Scientist: Which surface does this 73-residue minibinder cover on its target, ADP-ribose pyrophosphatase from Priestia?

The target sequence is MERYVEQMRKKIGASSLFVPSAMIIVVNEENKVLLLHRKDTETWGLPSGAMELGETFEEAAARQLKEETGLTAHKLQFMDILSGEDYYFKYPNGDEVYNIISVFLAIDPYGSLQCNFKEAKKLSFFSQDNLPPLEKRTSKVLLKVGATILE

The starting design is MDLREEAERLYREMERLAAELRDERSPMYRLVRIAIRIAAHVLEGDDEERREVIEEMRRMKRLLRRRVRRQRR

Folding the sequences together gives this model.
Amino acid sequence: MERYVEQMRKKIGASSLFVPSAMIIVVNEENKVLLLHRKDTETWGLPSGAMELGETFEEAAARQLKEETGLTAHKLQFMDILSGEDYYFKYPNGDEVYNIISVFLAIDPYGSLQCNFKEAKKLSFFSQDNLPPLEKRTSKVLLKVGATILE
Amino acid sequence: MDLREEAERLYREMERLAAELRDERSPMYRLVRIAIRIAAHVLEGDDEERREVIEEMRRMKRLLRRRVRRQRR
């Protein structure tokens, strides 16, 4: 089945599109965060992707986590939903999006890490002391979630 | 104050405050530590990047201070 965003691009080209999406935070017991190096942006970021028609945000998060990383979570804890001008992005090909990002924390993740090499070059856990440069949306999300937890 | 200097001061204060938290072993507080380290990468960027996150850093520092005070009973 063709992905929703692909269908929409055929109809509207590069014009701005609202893209509901899910982003998933996985932190292991060693305080390392799971990141993937995405081919489309050539930056490190959280597992994430667009919601498909008919999915809940949680279903999109679970699917995206499994597809990109091979992992499943016992529970996906909703952290926040983020939108607005800060989540505008223009891809190198000219496609424009305004993301609506649901953010989940994976509780008790399990399975074997498997990088989806169709989408990413590498998948790895990083310690806080050795974080790579992050894609801006990932940085904004992680900062926002950190503040939300402290409230 | 210079944005780089303010961001650096905020980062150091947040690190100090986070080290005082008793709940540091919880998964949620691990994310707080990671967020603080992400803020440190802003020190390496330009003022546009700093401007985009500086308000969130200020907010995080205030919340950290409140949390440290509350755990003293």
């Amino acid at each position: 089945m063709e992905r929703y965003v692909e269908q929409m691009r055929k109809k509207i080209g590069a014009s701005s599109l609202f893209v509901p999406s899910a982003m998933i935070i996985v932190v292991n017991e060693e305080n390392k965060v799971l990141l993937l190096h995405r081919k489309d942006t050539e930056t490190w970021g959280l597992p994430s992707g667009a919601m498909e028609l008919g999915e809940t945000f949680e279903e999109a998060a679970a699917r995206q986590l499994k597809e990109e990383t091979g992992l499943t979570a016992h529970k996906l804890q909703f952290m926040d939903i983020l939108s607005g001008e800060d989540y505008y992005f223009k891809y190198p090909n000219g496609d424009e999006v305004y993301n609506i990002i649901s953010v989940f924390l994976a509780i008790d993740p399990y399975g074997s890490l498997q990088c989806n090499f169709k989408e990413a070059k590498k998948l790895s856990f990083f310690s806080q002391d050795n974080l790579p440069p992050l894609e801006k949306r990932t940085s904004k999300v992680l900062l926002k979630v950190g503040a939300t937890i402290l409230e | 104050m210079d944005l780089r200097e303010e961001a650096e001061r905020l980062y150091r204060e947040m690190e100090r405050l986070a080290a005082e938290l008793r709940d540091e072993r919880s998964p949620m507080y691990r994310l707080v530590r990671i967020a603080i380290r992400i803020a440190a990468h802003v020190l390496e960027g330009d003022d546009e990047e700093r401007r985009e996150v500086i308000e969130e850093m200020r907010r995080m520092k205030r919340l950290l201070r409140r949390r440290v005070r509350r755990q003293r009973r």

Colleague: It covers the target's helical stretch from S139 to L150, plus neighbouring strands and loops, using its second and third helices. All structures and outcomes here are computed predictions, not measurements.

Scientist: Do the binder edits A35->W, E52->D and V53->F reduce binding?

Colleague: Yes, predicted binding falls sharply, so we keep the starting design. Binder A35 and V53 originally rest against target L143, and E52 pairs with target K140. The mutant cannot be placed reliably, though crowding by the large rings is a plausible cause.

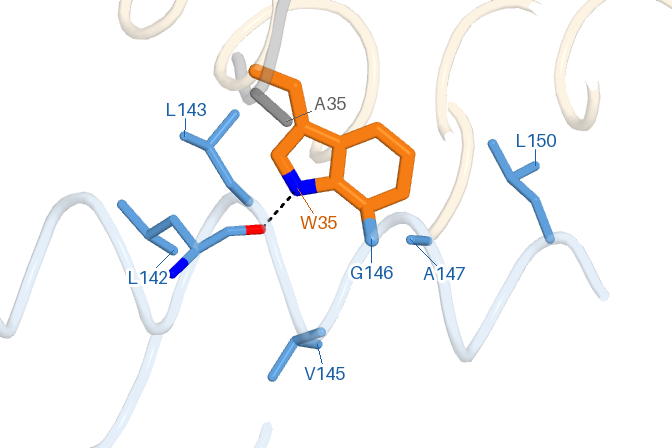
A35->W near target L143 and G146, with the old side chain gray, the new one orange and target residues blue. Only one of the repeated predictions is pictured each time, with dashes for its possible hydrogen bonds; only those that persist from model to model count as bonds in the text.

Scientist: Do R30->K and I34->L make this a better binder?

Colleague: Yes, by prediction, and this becomes the working design. In the second helix, K30 keeps a hydrogen bond to target N31 but gives up V27 and N28. L34 reaches beyond target V33 to Q128 and L142, so leucine's shape may fit better.

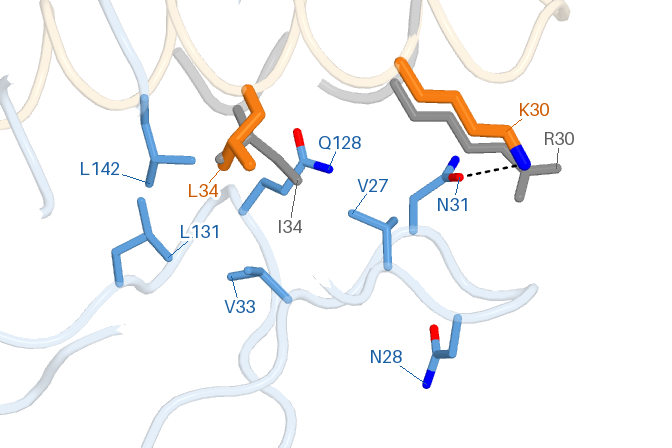
I34->L and R30->K with target N31, V33, Q128 and L142.

Scientist: Would a mutant with K30->W and L34->A be a stronger or a weaker candidate?

Colleague: Much weaker, the predictions suggest. W30 touches target V27, N31 and Q128 but loses the hydrogen bond. Alanine is too short to reach V33 and L142, probably leaving a hydrophobic patch uncovered.

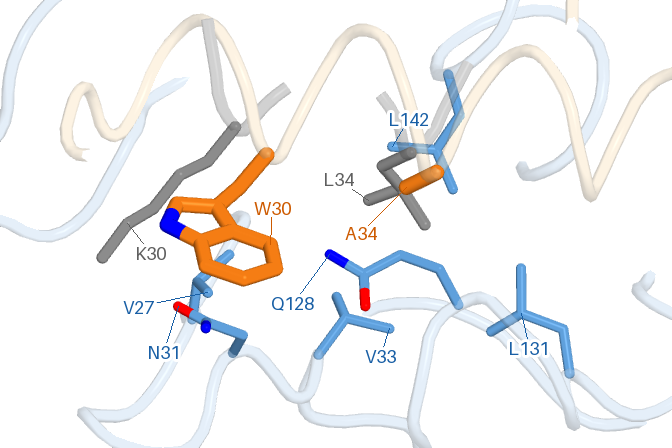
K30->W and L34->A with target V27, N31, V33 and L142.

Scientist: Do A35->V, R37->M and H41->Q reduce binding?

Colleague: Yes, the predicted drop is large. V35 adds contact with target L142 and G146, perhaps crowding that helix. M37 loses the salt bridge to target D129. Q41 hydrogen-bonds to the target's loop backbone but lacks histidine's packing against L131 and L134. Any could contribute.

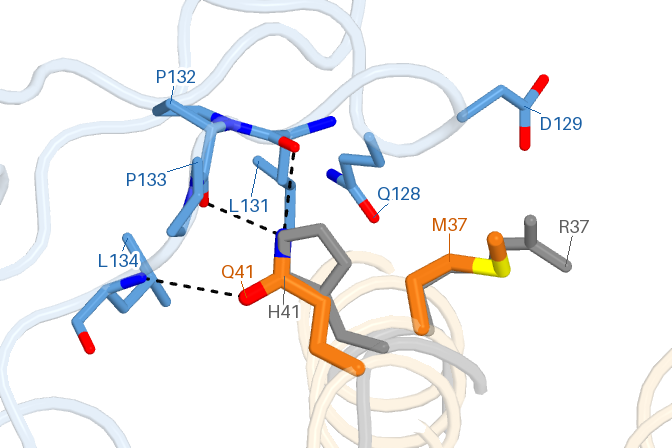
H41->Q and R37->M with target D129, L131, P132 and L134.

Scientist: Do M28->A, E52->R and M60->L make a better binder?

Colleague: No, a far worse one is predicted. A28 loses target M79, while L60, in the third helix, adds L150. R52 pairs with target D86 but brings positive charge close to K140, which may be unfavorable. Binder residues 38 and 53 also lose target L143.

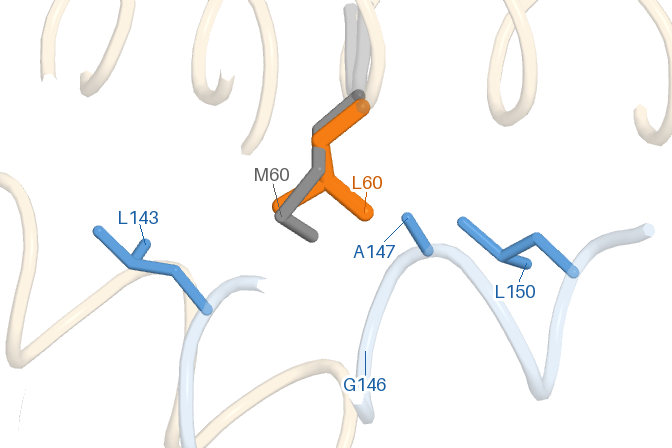
M60->L with target G146, A147 and L150.

Scientist: Would A35->V, E56->D and R66->I give a stronger or a weaker candidate?

Colleague: Far weaker, as modelled. V35 again meets target G146, where branching may be awkward. The shorter D56 forms a salt bridge with target K144 but loses L143, as does binder I38. Position 66 has little contact either way.

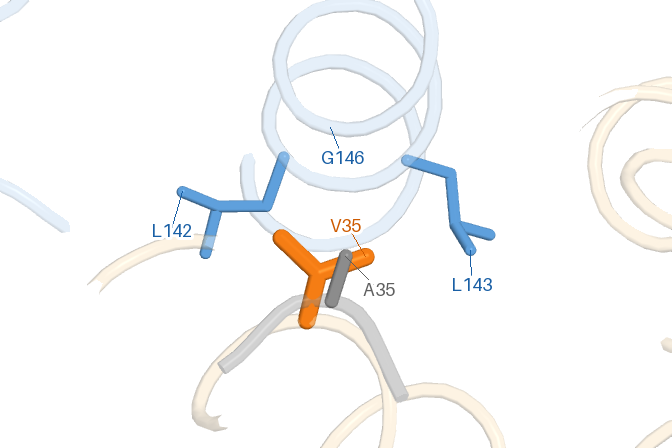
A35->V with target L142, L143 and G146.

Scientist: Do A35->V, E56->D and M60->F reduce binding?

Colleague: Yes, greatly, by prediction. V35 stays against target L143 and F60 adds L150. D56 trades packing against L143 for salt bridges to K140 and K144. Extra charge pairs apparently cannot rescue this combination, and valine at 35 remains a suspect.

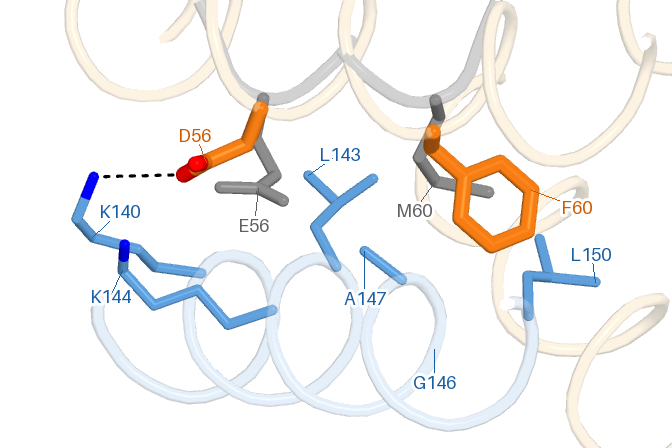
M60->F and E56->D with target K140, K144 and L150.

Scientist: Do L34->Q and E56->S make a better binder?

Colleague: No, the computed result is much worse. Q34 hydrogen-bonds to the backbone of target N31 but leaves L142, while S56 loses K144 and only grazes L143. Both polar replacements give up hydrophobic contact, a likely cost.

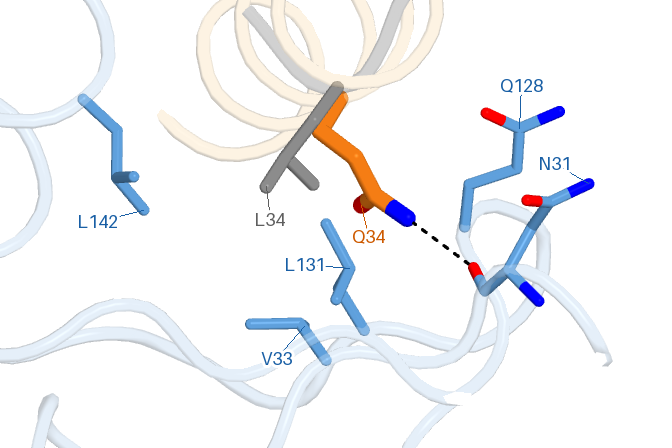
L34->Q with target N31, V33 and L142.

Scientist: Would E52->R, E56->M and L64->I give a stronger or a weaker candidate?

Colleague: Much weaker, the model suggests. R52 finds no lasting partner, M56 keeps target L143 but loses K144, and I64 still meets L150. Removing both acids near the target's lysines while adding a positive charge may be the trouble.

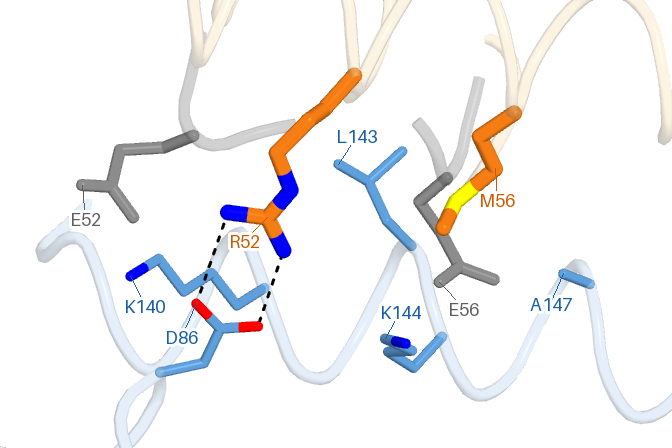
E56->M and E52->R with target K140, L143 and K144.

Scientist: Do M28->Y and H41->F reduce binding?

Colleague: Yes, predicted binding falls. Y28 adds target L105 to its contacts with M79 and I149. F41 shifts from target L131 and L134 toward P132 and P133. Its ring cannot make histidine's hydrogen bond to the P132 backbone, which may contribute.

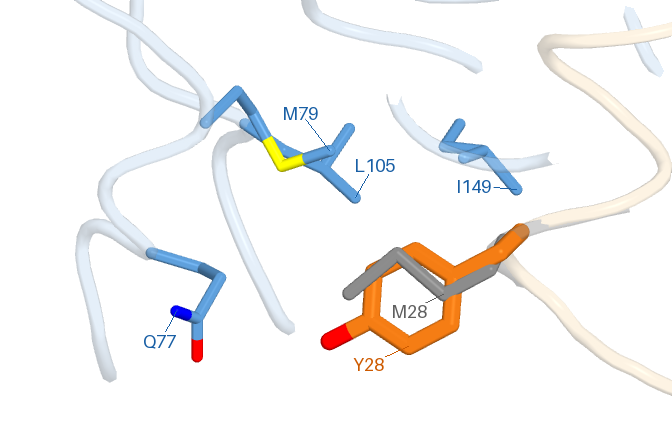
M28->Y with target M79, L105 and I149.

Scientist: Do M28->L and L34->I make a better binder?

Colleague: No, a worse one, by prediction. L28 keeps methionine's partners, but I34 loses target V33 and L142. Since the working design gained by a change that included the reverse swap, this supports leucine at 34, without isolating it.

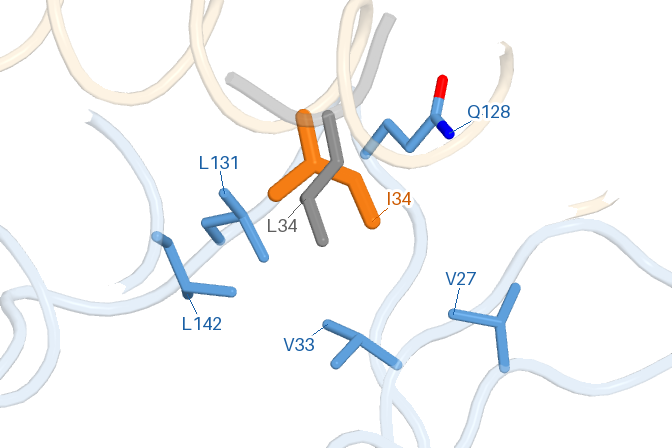
L34->I with target V33, Q128 and L142.

Scientist: Would R33->K, I38->V and M60->L give a stronger or a weaker candidate?

Colleague: Stronger, the predictions say, so it becomes the working design. The smaller V38 keeps target S139, L142 and L143 and adds L134, perhaps seating the helix better. K33 remains peripheral, and L60 still covers target G146 and A147. So M60->L, part of an earlier setback, is tolerable here.

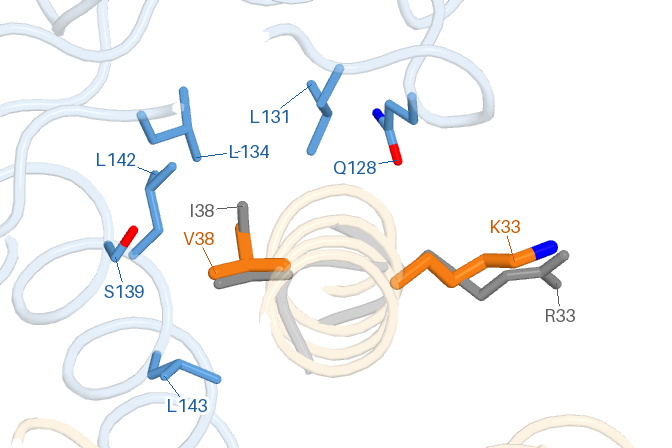
I38->V and R33->K with target Q128, L134, L142 and L143.

Scientist: Do E56->R and L64->Y reduce binding?

Colleague: Yes, the computed loss is large. R56 gives up glutamate's packing against target L143 and K144, and its charge probably suits that lysine-bearing face poorly. Y64 only brushes target L150, which leucine covered.

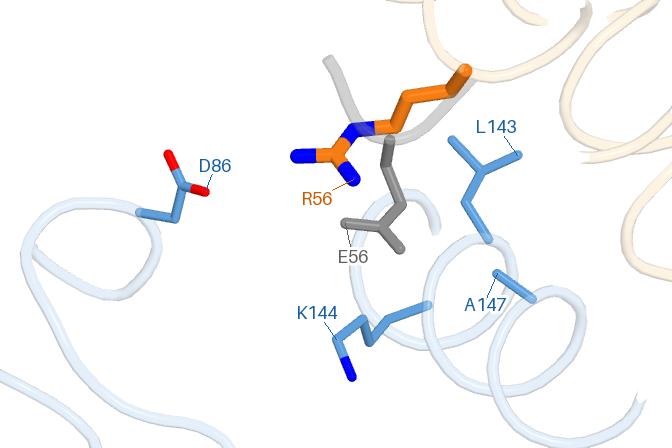
E56->R with target D86, L143 and K144.

Scientist: Do M28->A and A35->S make a better binder?

Colleague: Yes, they are predicted to, and both join the working design. A28 keeps target I149 while losing Q77 and M79, so a long side chain seems dispensable there. S35 hydrogen-bonds to the backbone of target L142 and G146. Glycine has no side chain, which plausibly lets a small hydroxyl reach the backbone where bulkier groups crowd it.

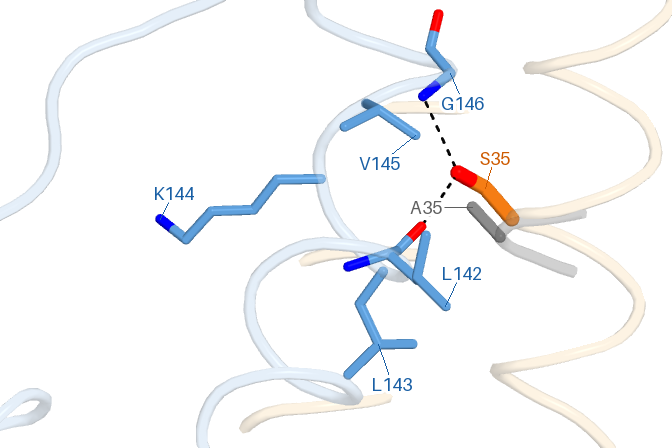
A35->S with target L142, L143 and G146.

Scientist: Would P27->K, S35->Y and A39->M give a stronger or a weaker candidate?

Colleague: Far weaker by prediction, with no reliable bound arrangement. In the working design, P27 touches target L105, S35 bonds to the target's helix backbone and A39 lies near L143. Tyrosine may overfill position 35, as tryptophan may have, but the cause is uncertain.

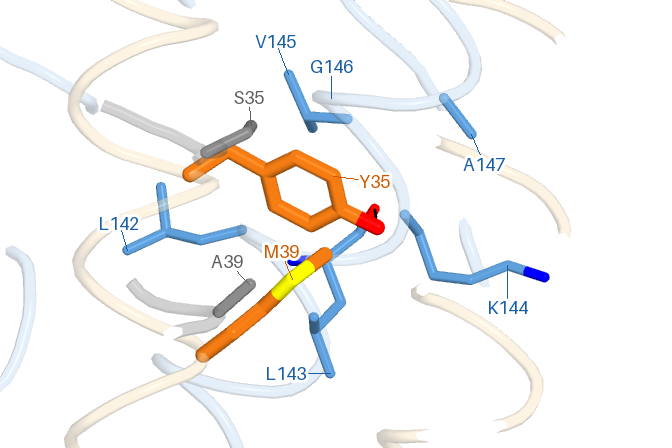
S35->Y and A39->M with target L142, L143 and G146.

Scientist: Do R37->G, V42->L and E56->A reduce binding?

Colleague: No, predicted binding increases, and all three are kept. G37 loses the salt bridge to target D129, and A56 trades the one to K144 for contact with L143. L42 reaches target S139 and L143, where valine hardly made contact. Hydrophobic packing may outweigh the lost charge pairs, so neither looks essential.

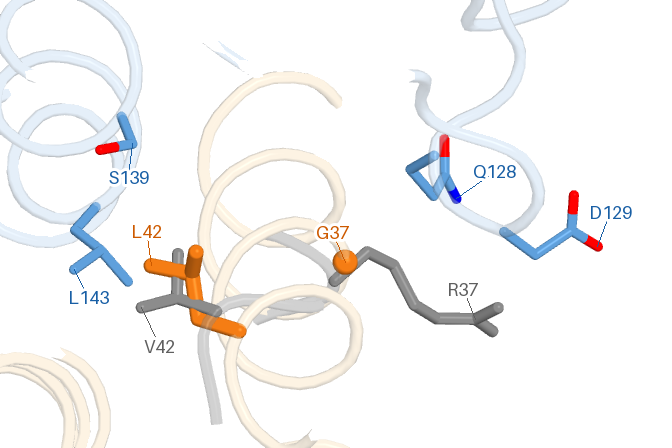
R37->G and V42->L with target D129, S139 and L143.

Scientist: Which design comes out best overall?

Colleague: That mutant, which is predicted to bind far better than the start, with a confidently modelled interface. It carries M28->A, R30->K, R33->K, I34->L, A35->S, R37->G, I38->V, V42->L, E56->A and M60->L.

Its sequence is MDLREEAERLYREMERLAAELRDERSPAYKLVKLSIGVAAHLLEGDDEERREVIEAMRRLKRLLRRRVRRQRR

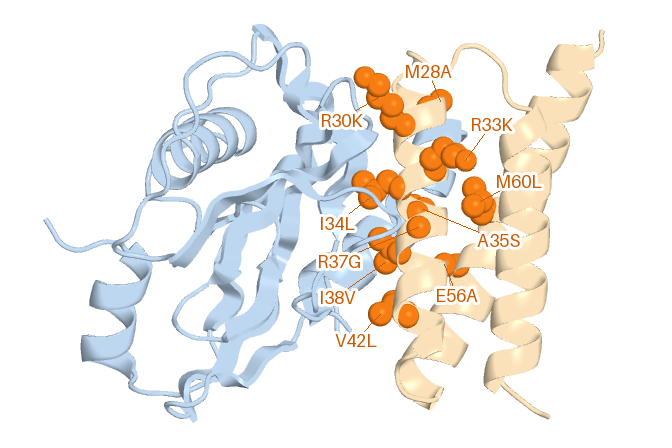
The whole final complex, with the target pale blue, the binder pale orange and side chains that differ from the start as orange spheres.

Scientist: What does this target want from a binder?

Colleague: The predictions favor close hydrophobic cover of its helix, though edits always came in groups, so individual credit is inferred. Binder V38, L42, V53 and A56 surround target L143. Leucine at 34 reaches target V33 and L142, and L31 covers M79, L105, V145 and I149. Binder V32, L60, L63 and L64 cover the stretch from target G146 to L150.

Among polar residues, they favor a small serine at 35 and histidine at 41, both bonding to target backbone. At the edges, binder E52 pairs with target K140, and R59 with E151.

They disfavor mutants with valine or aromatic rings at 35, short or polar residues at 34, a replacement for H41, or arginine at 52 or 56 near the target's lysines. Good packing appears to count for more than added salt bridges.